Interviewer: The target is a putative 4-hydroxy-4-methyl-2-oxoglutarate aldolase from Microbacterium.

Target sequence: MDRLGSPDAGISTVWPGARLVGTALTVLTAAGDNQIVHAALDVAKPGEIIVINGFGDRTRALIGDLIAERALSLGIAGFVIDGCVRDAEAIEEVGMPVFARGVTPAGPYKNGPGEIGGPVAIGGVAVTTGDVVIGDADGIAFIPRSRLEVVAALAERKLADEAAKRAQIRDGAR

Starting minibinder: MSFKFSEEEKEKIYKKAYELFMKYGSKEGLKKFKEELEKILSKEAYEYLKELFKEENEDGQEEFFLLKAMYPVAKRELEQ

Predicted starting complex, target first:
């Protein structure tokens, strides 16, 4: 995964076994504030991953079990949060994949401001809406949207490479 | 002339990789993915693919698996 854009090691699974693959819907929120996260769920599409720059705030949770439950019902594929969450055990029972900087019991402010869809930084990595996000116990990777055609082509070529290797007797054999 | 997987075989490979990644993660998912390939491919297609895994170190095998798991997502986005 080192060849892919990876945030610093401070963002990891909230519960064991959380895994995600999807596309980013980027969210910028005020530190410790989740007003804009509710608005993001209003526009999120199935298969999207809500990627939140919360400025690494450790004092207040940006989501808990209720937001996770709503996101699951909407087909949201997960959350990646530069900030904290609460209700980790309940989030695990919901089954919503969540990656975050930590867990805190304190609830969020709800004042805004925020932005949906703009570029954000997550653990030192620039992320834009539409980037592919993949995550498991070993970490998170972001693949820029501008490289999606390359990723699709690599997947197709890598699948075919074995046959090509066997046919790779150079035509100059004589 | 080159061997070509049928579109149906490609779909089985991509779908299986996605499912196994989501259930087991990259490391255990890759292990199970290699076991499942023999079941979902023709013997001829499986034999061609098996040589890839002999020639790749563990990082290359994981990359192959992860590209297959990501492929359906990447392809859908290109169609937007």
């Amino acid at each position: 995964m080192d060849r892919l854009g990876s945030p610093d090691a401070g963002i990891s699974t909230v519960w064991p076994g959380a895994r995600l693959v999807g596309t980013a819907l980027t969210v910028l929120t005020a530190a410790g504030d989740n007003q804009i996260v509710h608005a993001a769920l209003d526009v999120a599409k199935p298969g999207e991953i809500i990627v939140i720059n919360g400025f690494g705030d450790r004092t207040r949770a940006l989501i808990g079990d209720l937001i996770a439950e709503r996101a699951l019902s909407l087909g949201i594929a997960g959350f990646v949060i530069d900030g904290c969450v609460r209700d980790a055990e309940a989030i695990e029972e919901v089954g919503m994949p969540v990656f975050a900087r930590g867990v805190t019991p304190a609830g969020p402010y709800k004042n805004g401001p925020g932005e949906i869809g703009g570029p954000v930084a997550i653990g030192g990595v620039a992320v834009t809406t539409g980037d592919v996000v993949i995550g498991d116990a070993d970490g998170i990777a972001f693949i820029p949207r501008s490289r999606l055609e390359v990723v699709a082509a690599l997947a197709e070529r890598k699948l075919a490479d074995e046959a090509a290797k066997r046919a790779q007797i150079r035509d100059g054999a004589r | 002339m080159s061997f070509k997987f049928s579109e149906e075989e490609k779909e089985k490979i991509y779908k299986k990789a996605y499912e196994l990644f989501m259930k087991y993660g990259s490391k255990e998912g890759l292990k199970k993915f290699k076991e499942e390939l023999e079941k979902i491919l023709s013997k001829e297609a499986y034999e061609y693919l098996k040589e890839l895994f002999k020639e790749e170190n563990e990082d290359g095998q994981e990359e192959f698996f992860l590209l297959k798991a990501m492929y359906p997502v990447a392809k859908r986005e290109l169609e937007q």

Designer: The structures and binding outcomes here are all computed predictions, not measurements.

Interviewer: Is the candidate with binder substitutions M22L, S26M and K68L a weaker or stronger partner for the target?

Designer: Weaker, by prediction. L22 still lies against target R19, L20 and V21. M26 reaches target I134 but gives up serine's side-chain hydrogen bond to D136, and L68 loses lysine's hydrogen bond to the target's A155 backbone. The binder also shifts, and its K10 and Y14 lose their polar links to target E156. No single substitution can be blamed, and the starting design stays.

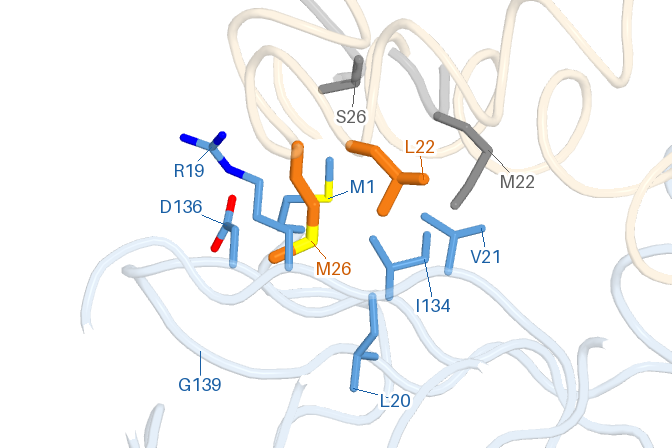
Binder M22L and S26M near target R19, L20, V21, I134 and D136, with old side chains gray, new ones orange and target residues blue. Dashes in these pictures mark polar contacts in a single prediction; only those that persist from model to model count as bonds in the text.

Interviewer: Is the Y71H and E77R candidate worse at binding than the best design so far?

Designer: Yes, it is predicted to be far worse, with no reliable placement on the target. Binder Y71 hydrogen-bonds to target E156, and binder E77 forms a salt bridge with target R145. Arginine at 77 would put positive charges together, a plausible problem, though both positions change at once.

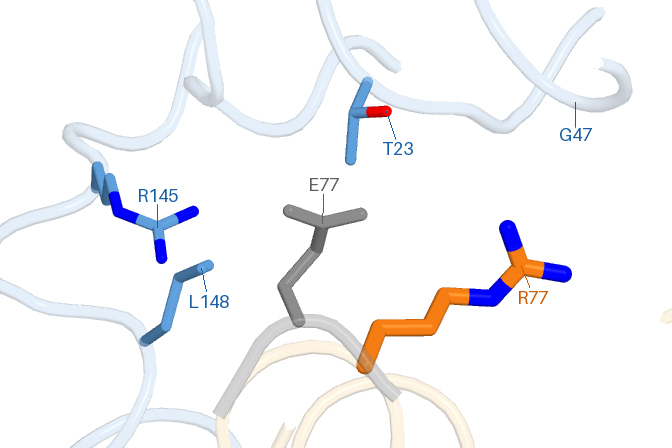
Binder E77R overlaid on the earlier pose, near target T23, R145 and L148.

Interviewer: Good or bad for binding: K10L with E77R?

Designer: Very bad, the prediction says, and the binder's position is again uncertain. The substitutions remove the charges that pair binder K10 with target E156 and binder E77 with target R145. E77R has now fared badly with different companions, which adds to the suspicion about reversing that charge.

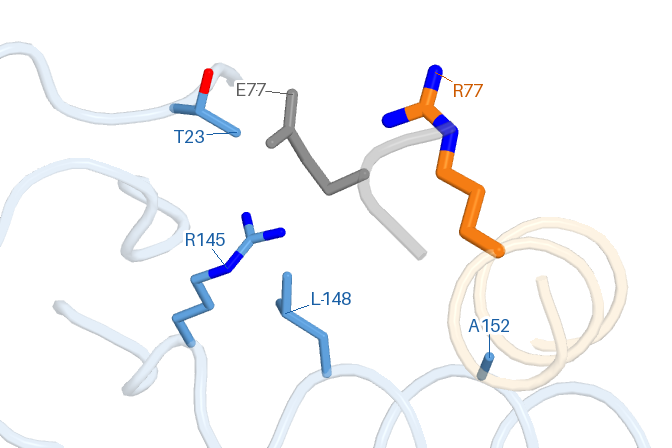
Binder E77R superimposed on the earlier pose, beside target T23, R145, L148 and A152.

Interviewer: Is binding worse or better with F5M and M22W?

Designer: Much worse, as modelled. Binder F5 only grazes target L159, whereas M22 rests against the target's R19 to V21 stretch. Tryptophan may be too bulky there, but without a dependable structure that remains a guess.

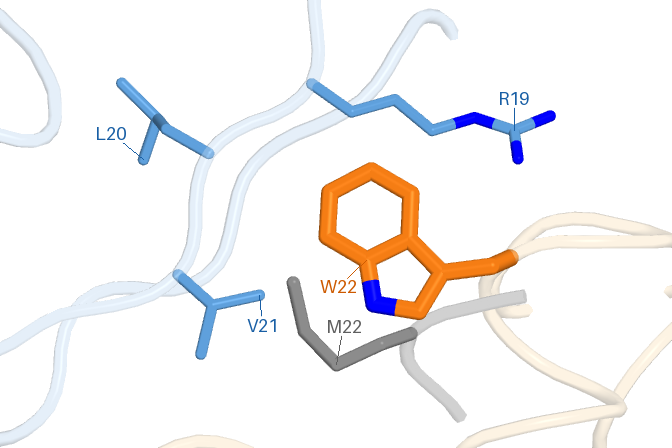
Binder M22W with target R19, L20 and V21.

Interviewer: Do E63Y, A74R and L78A together favour or disfavour binding?

Designer: They strongly disfavour predicted binding, and no clear pose emerges. All sit in the binder's fourth helix. Alanine would shorten the side chain covering target L148 and E149, while R74 would bring bulk and charge near nonpolar target L148 and V151. Either could hurt. Binder E63 has only marginal contact with target R3.

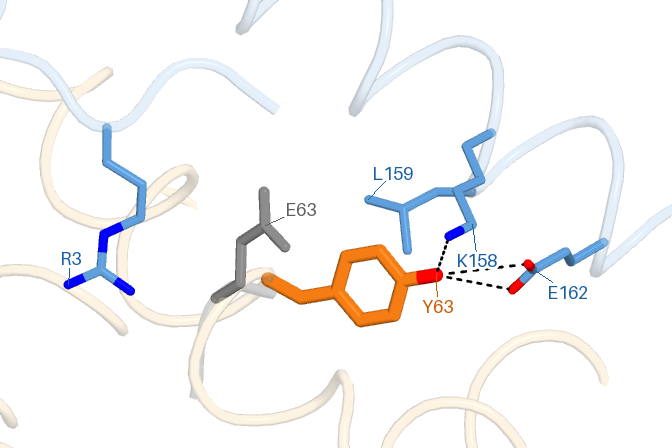
Binder E63Y with target R3, K158, L159 and E162.

Interviewer: Do M22L and S26M alone make a weaker or stronger partner?

Designer: Stronger, it appears from the prediction, so both carry forward. L22, in the first helix, presses against target L20 and V21, a sensible nonpolar match. M26, in the second, keeps the backbone hydrogen bond to target D136. Binder Y14 gains contact with target L159 and F21 with target G135, although K10 and Y14 again lose their polar links to target E156. Only K68L separates this from the first candidate, so it is harmful in that setting.

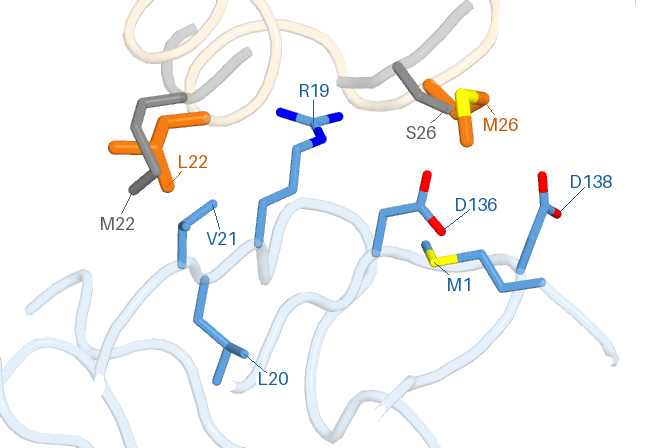
Binder M22L and S26M among target R19, L20, V21 and D136.

Interviewer: Is a candidate with E56D, L67N and Y71K worse than this new best design?

Designer: Yes, far worse in the prediction, and it docks differently. The shorter D56 loses the salt bridge to target K158. Polar N67 leaves target L154 and A155 and only brushes the region around I143. K71 keeps none of tyrosine's contacts with target A152, A155 and E156. These losses can't be weighed separately.

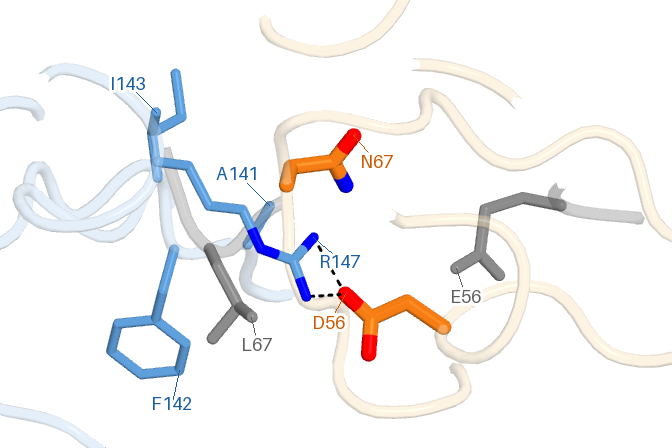
Binder L67N and E56D with target A141, F142, I143 and R147, the old binder overlaid on the new pose.

Interviewer: Are I13L and L22K good or bad for binding?

Designer: Bad, by a wide computed margin, with no trustworthy pose. Binder I13 touches target L159, and leucine is a conservative replacement. Lysine at 22 looks more disruptive, since it would put a charge against nonpolar target L20 and V21, close to positive R19.

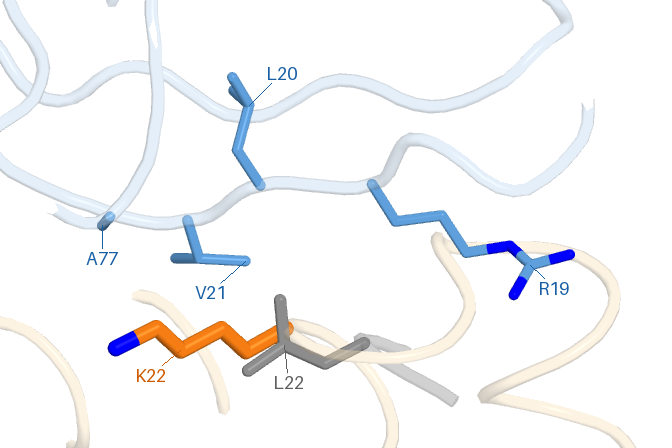
Binder L22K placed on the earlier pose, near target R19, L20 and V21.

Interviewer: Is binding worse or better with E56Y and A74L?

Designer: It is expected to be much worse, and the binder sits differently. Y56 cannot form the salt bridge to target K158 and merely skims target L154. Binder A74 fits against target L148, whereas L74 ends up on target V21 and V132. The original arrangement may need a small residue there, or the charge at 56, or both.

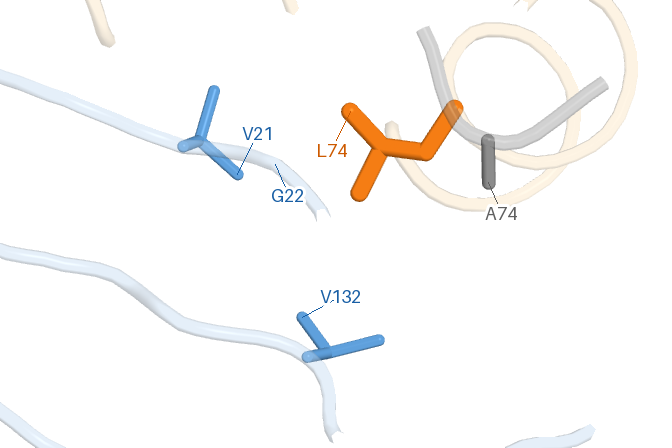
Binder A74L with target V21, G22 and V132, the old binder superimposed on the new pose.

Interviewer: Does pairing Y24F with Q80E favour or disfavour binding?

Designer: It heavily disfavours modelled binding and leaves the placement unresolved. Binder Y24 and Q80 only just reach target R19 and K45, respectively, so the contacts don't explain this result.

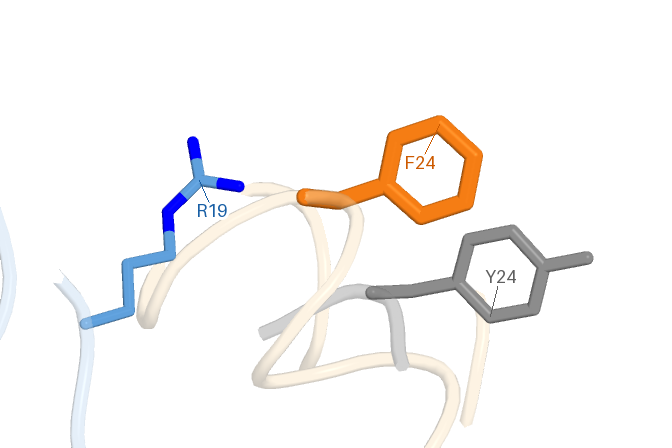
Binder Y24F beside target R19.

Interviewer: Is the F21L and K23L candidate a weaker or stronger partner?

Designer: Far weaker, the prediction suggests, with no settled pose. Binder F21 spreads over target M1, V21, I134, G135 and D136, a surface that leucine probably covers less well than an aromatic ring. Binder K23 bonds to target R19 through its backbone, which leucine could in principle also do. That points toward F21L without isolating it.

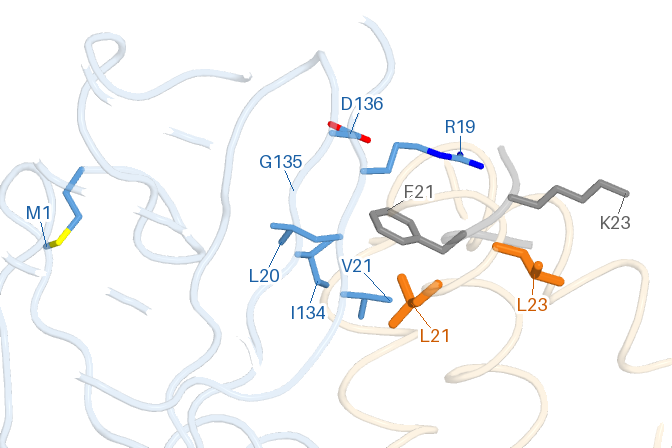
Binder F21L and K23L with target R19, V21, I134, G135 and D136.

Interviewer: Is the K10L, K68L and Y71H candidate worse than the best design so far?

Designer: No, it is predicted to be better, and all three carry forward. L10 stays against target L159. L68 gives up the hydrogen bond to target A155 but keeps touching L159, which binder L52 now joins as I13 leaves. H71 retains contact with target A152 and the hydrogen bond to E156. Leucines gathered around an exposed target leucine plausibly help bury it. Yet K68L hurts without these companions, so its effect seems to depend on context, and no one substitution gets the credit.

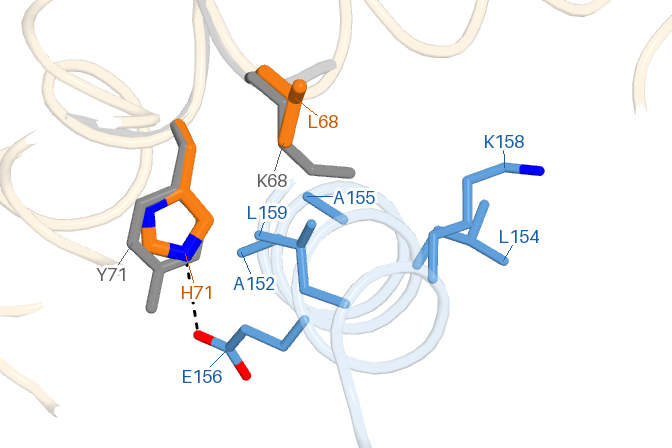
Binder Y71H and K68L with target A152, A155, E156 and L159.

Interviewer: Good or bad for binding: G25F with L52E?

Designer: Very bad, as computed, and no convincing complex forms. Glutamate at 52 would put a charge into the nonpolar cluster around target L159. Binder G25 lies in a loop near target R19 and D136, where phenylalanine might crowd the interface or strain the turn.

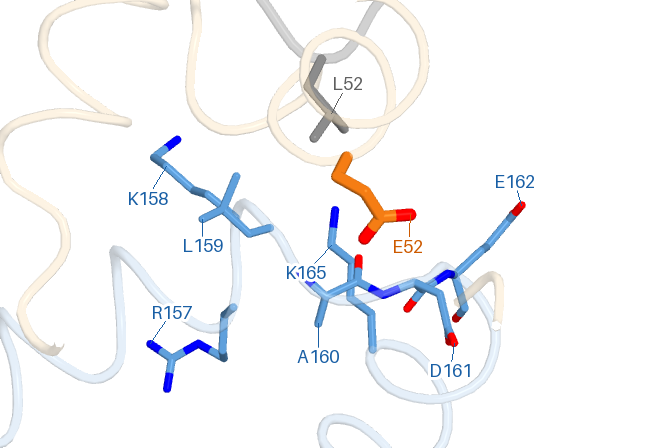
Binder L52E overlaid on the earlier pose, near target K158, L159, D161 and E162.

Interviewer: Is binding worse or better with Y48F and E77Y?

Designer: Predicted binding is much worse. F48, lacking the hydroxyl, loses the hydrogen bond to the target's A160 backbone and rests on A163. Y77 still touches target T23, G130, R145 and L148, but the salt bridge to R145 is gone. Packing alone apparently doesn't replace these polar links, though which matters more is unclear.

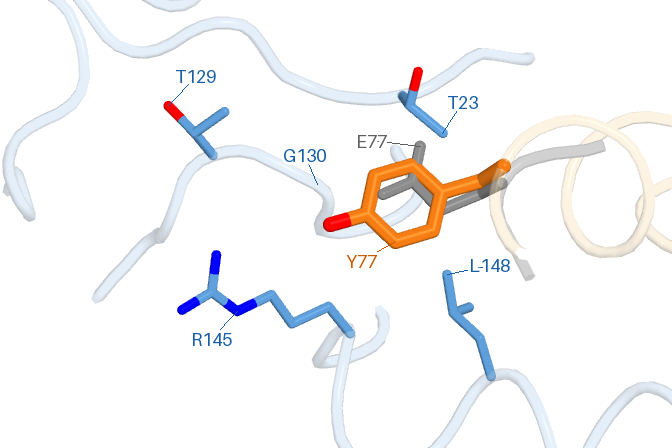
Binder E77Y with target T23, G130, R145 and L148.

Interviewer: Do Y14I, L22A and L49W favour or disfavour binding?

Designer: They sharply disfavour it in the prediction, and the pose is uncertain. Smaller side chains at 14 and 22 would probably cover less of target L159 and of target L20 and V21, respectively. Tryptophan adds bulk where binder L49 hardly reaches L159.

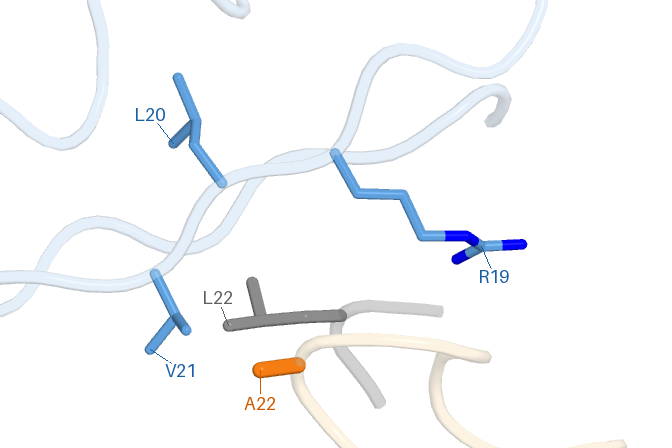
Binder L22A beside target R19, L20 and V21.

Interviewer: Which design is best overall?

Designer: The one carrying K10L, M22L, S26M, K68L and Y71H. It is predicted to bind far better than the start, with a confidently modelled interface.

Final sequence: MSFKFSEEELEKIYKKAYELFLKYGMKEGLKKFKEELEKILSKEAYEYLKELFKEENEDGQEEFFLLLAMHPVAKRELEQ

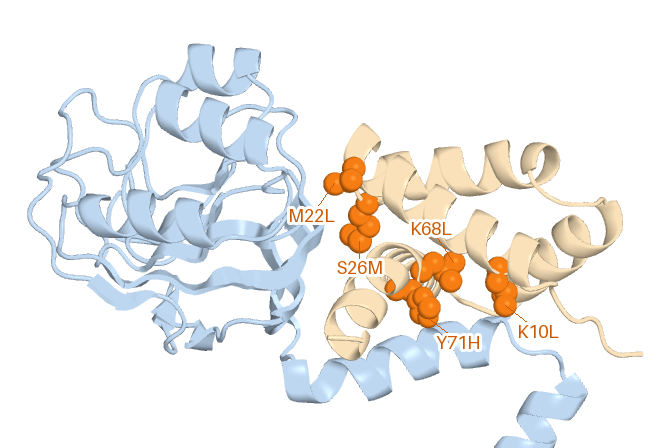
The whole final complex, with the target pale blue, the binder pale orange and side chains that differ from the start as orange spheres.

Interviewer: What does this target want from a binder?

Designer: The predictions favour nonpolar coverage of several patches. Target L159 is surrounded by binder F5, L10, Y14, L52, F64 and L68. The surface formed by target L20, V21 and I134 suits an aromatic ring at binder 21 and a medium-sized nonpolar residue at 22. Binder L67, M70, a small A74 and L78 follow the target helix from L148 to K158.

They also favour matched polar groups: glutamates at binder 56 and 77 for target K158 and R145, tyrosine at 48 for the target's A160 backbone, and a hydrogen-bonding ring at 71, alongside K75, for target E156.

They argue against losing those salt bridges, putting charges on the nonpolar patches, or sharply changing size at binder 22 or 74. Since the substitutions come in groups, these preferences for individual positions remain inferences.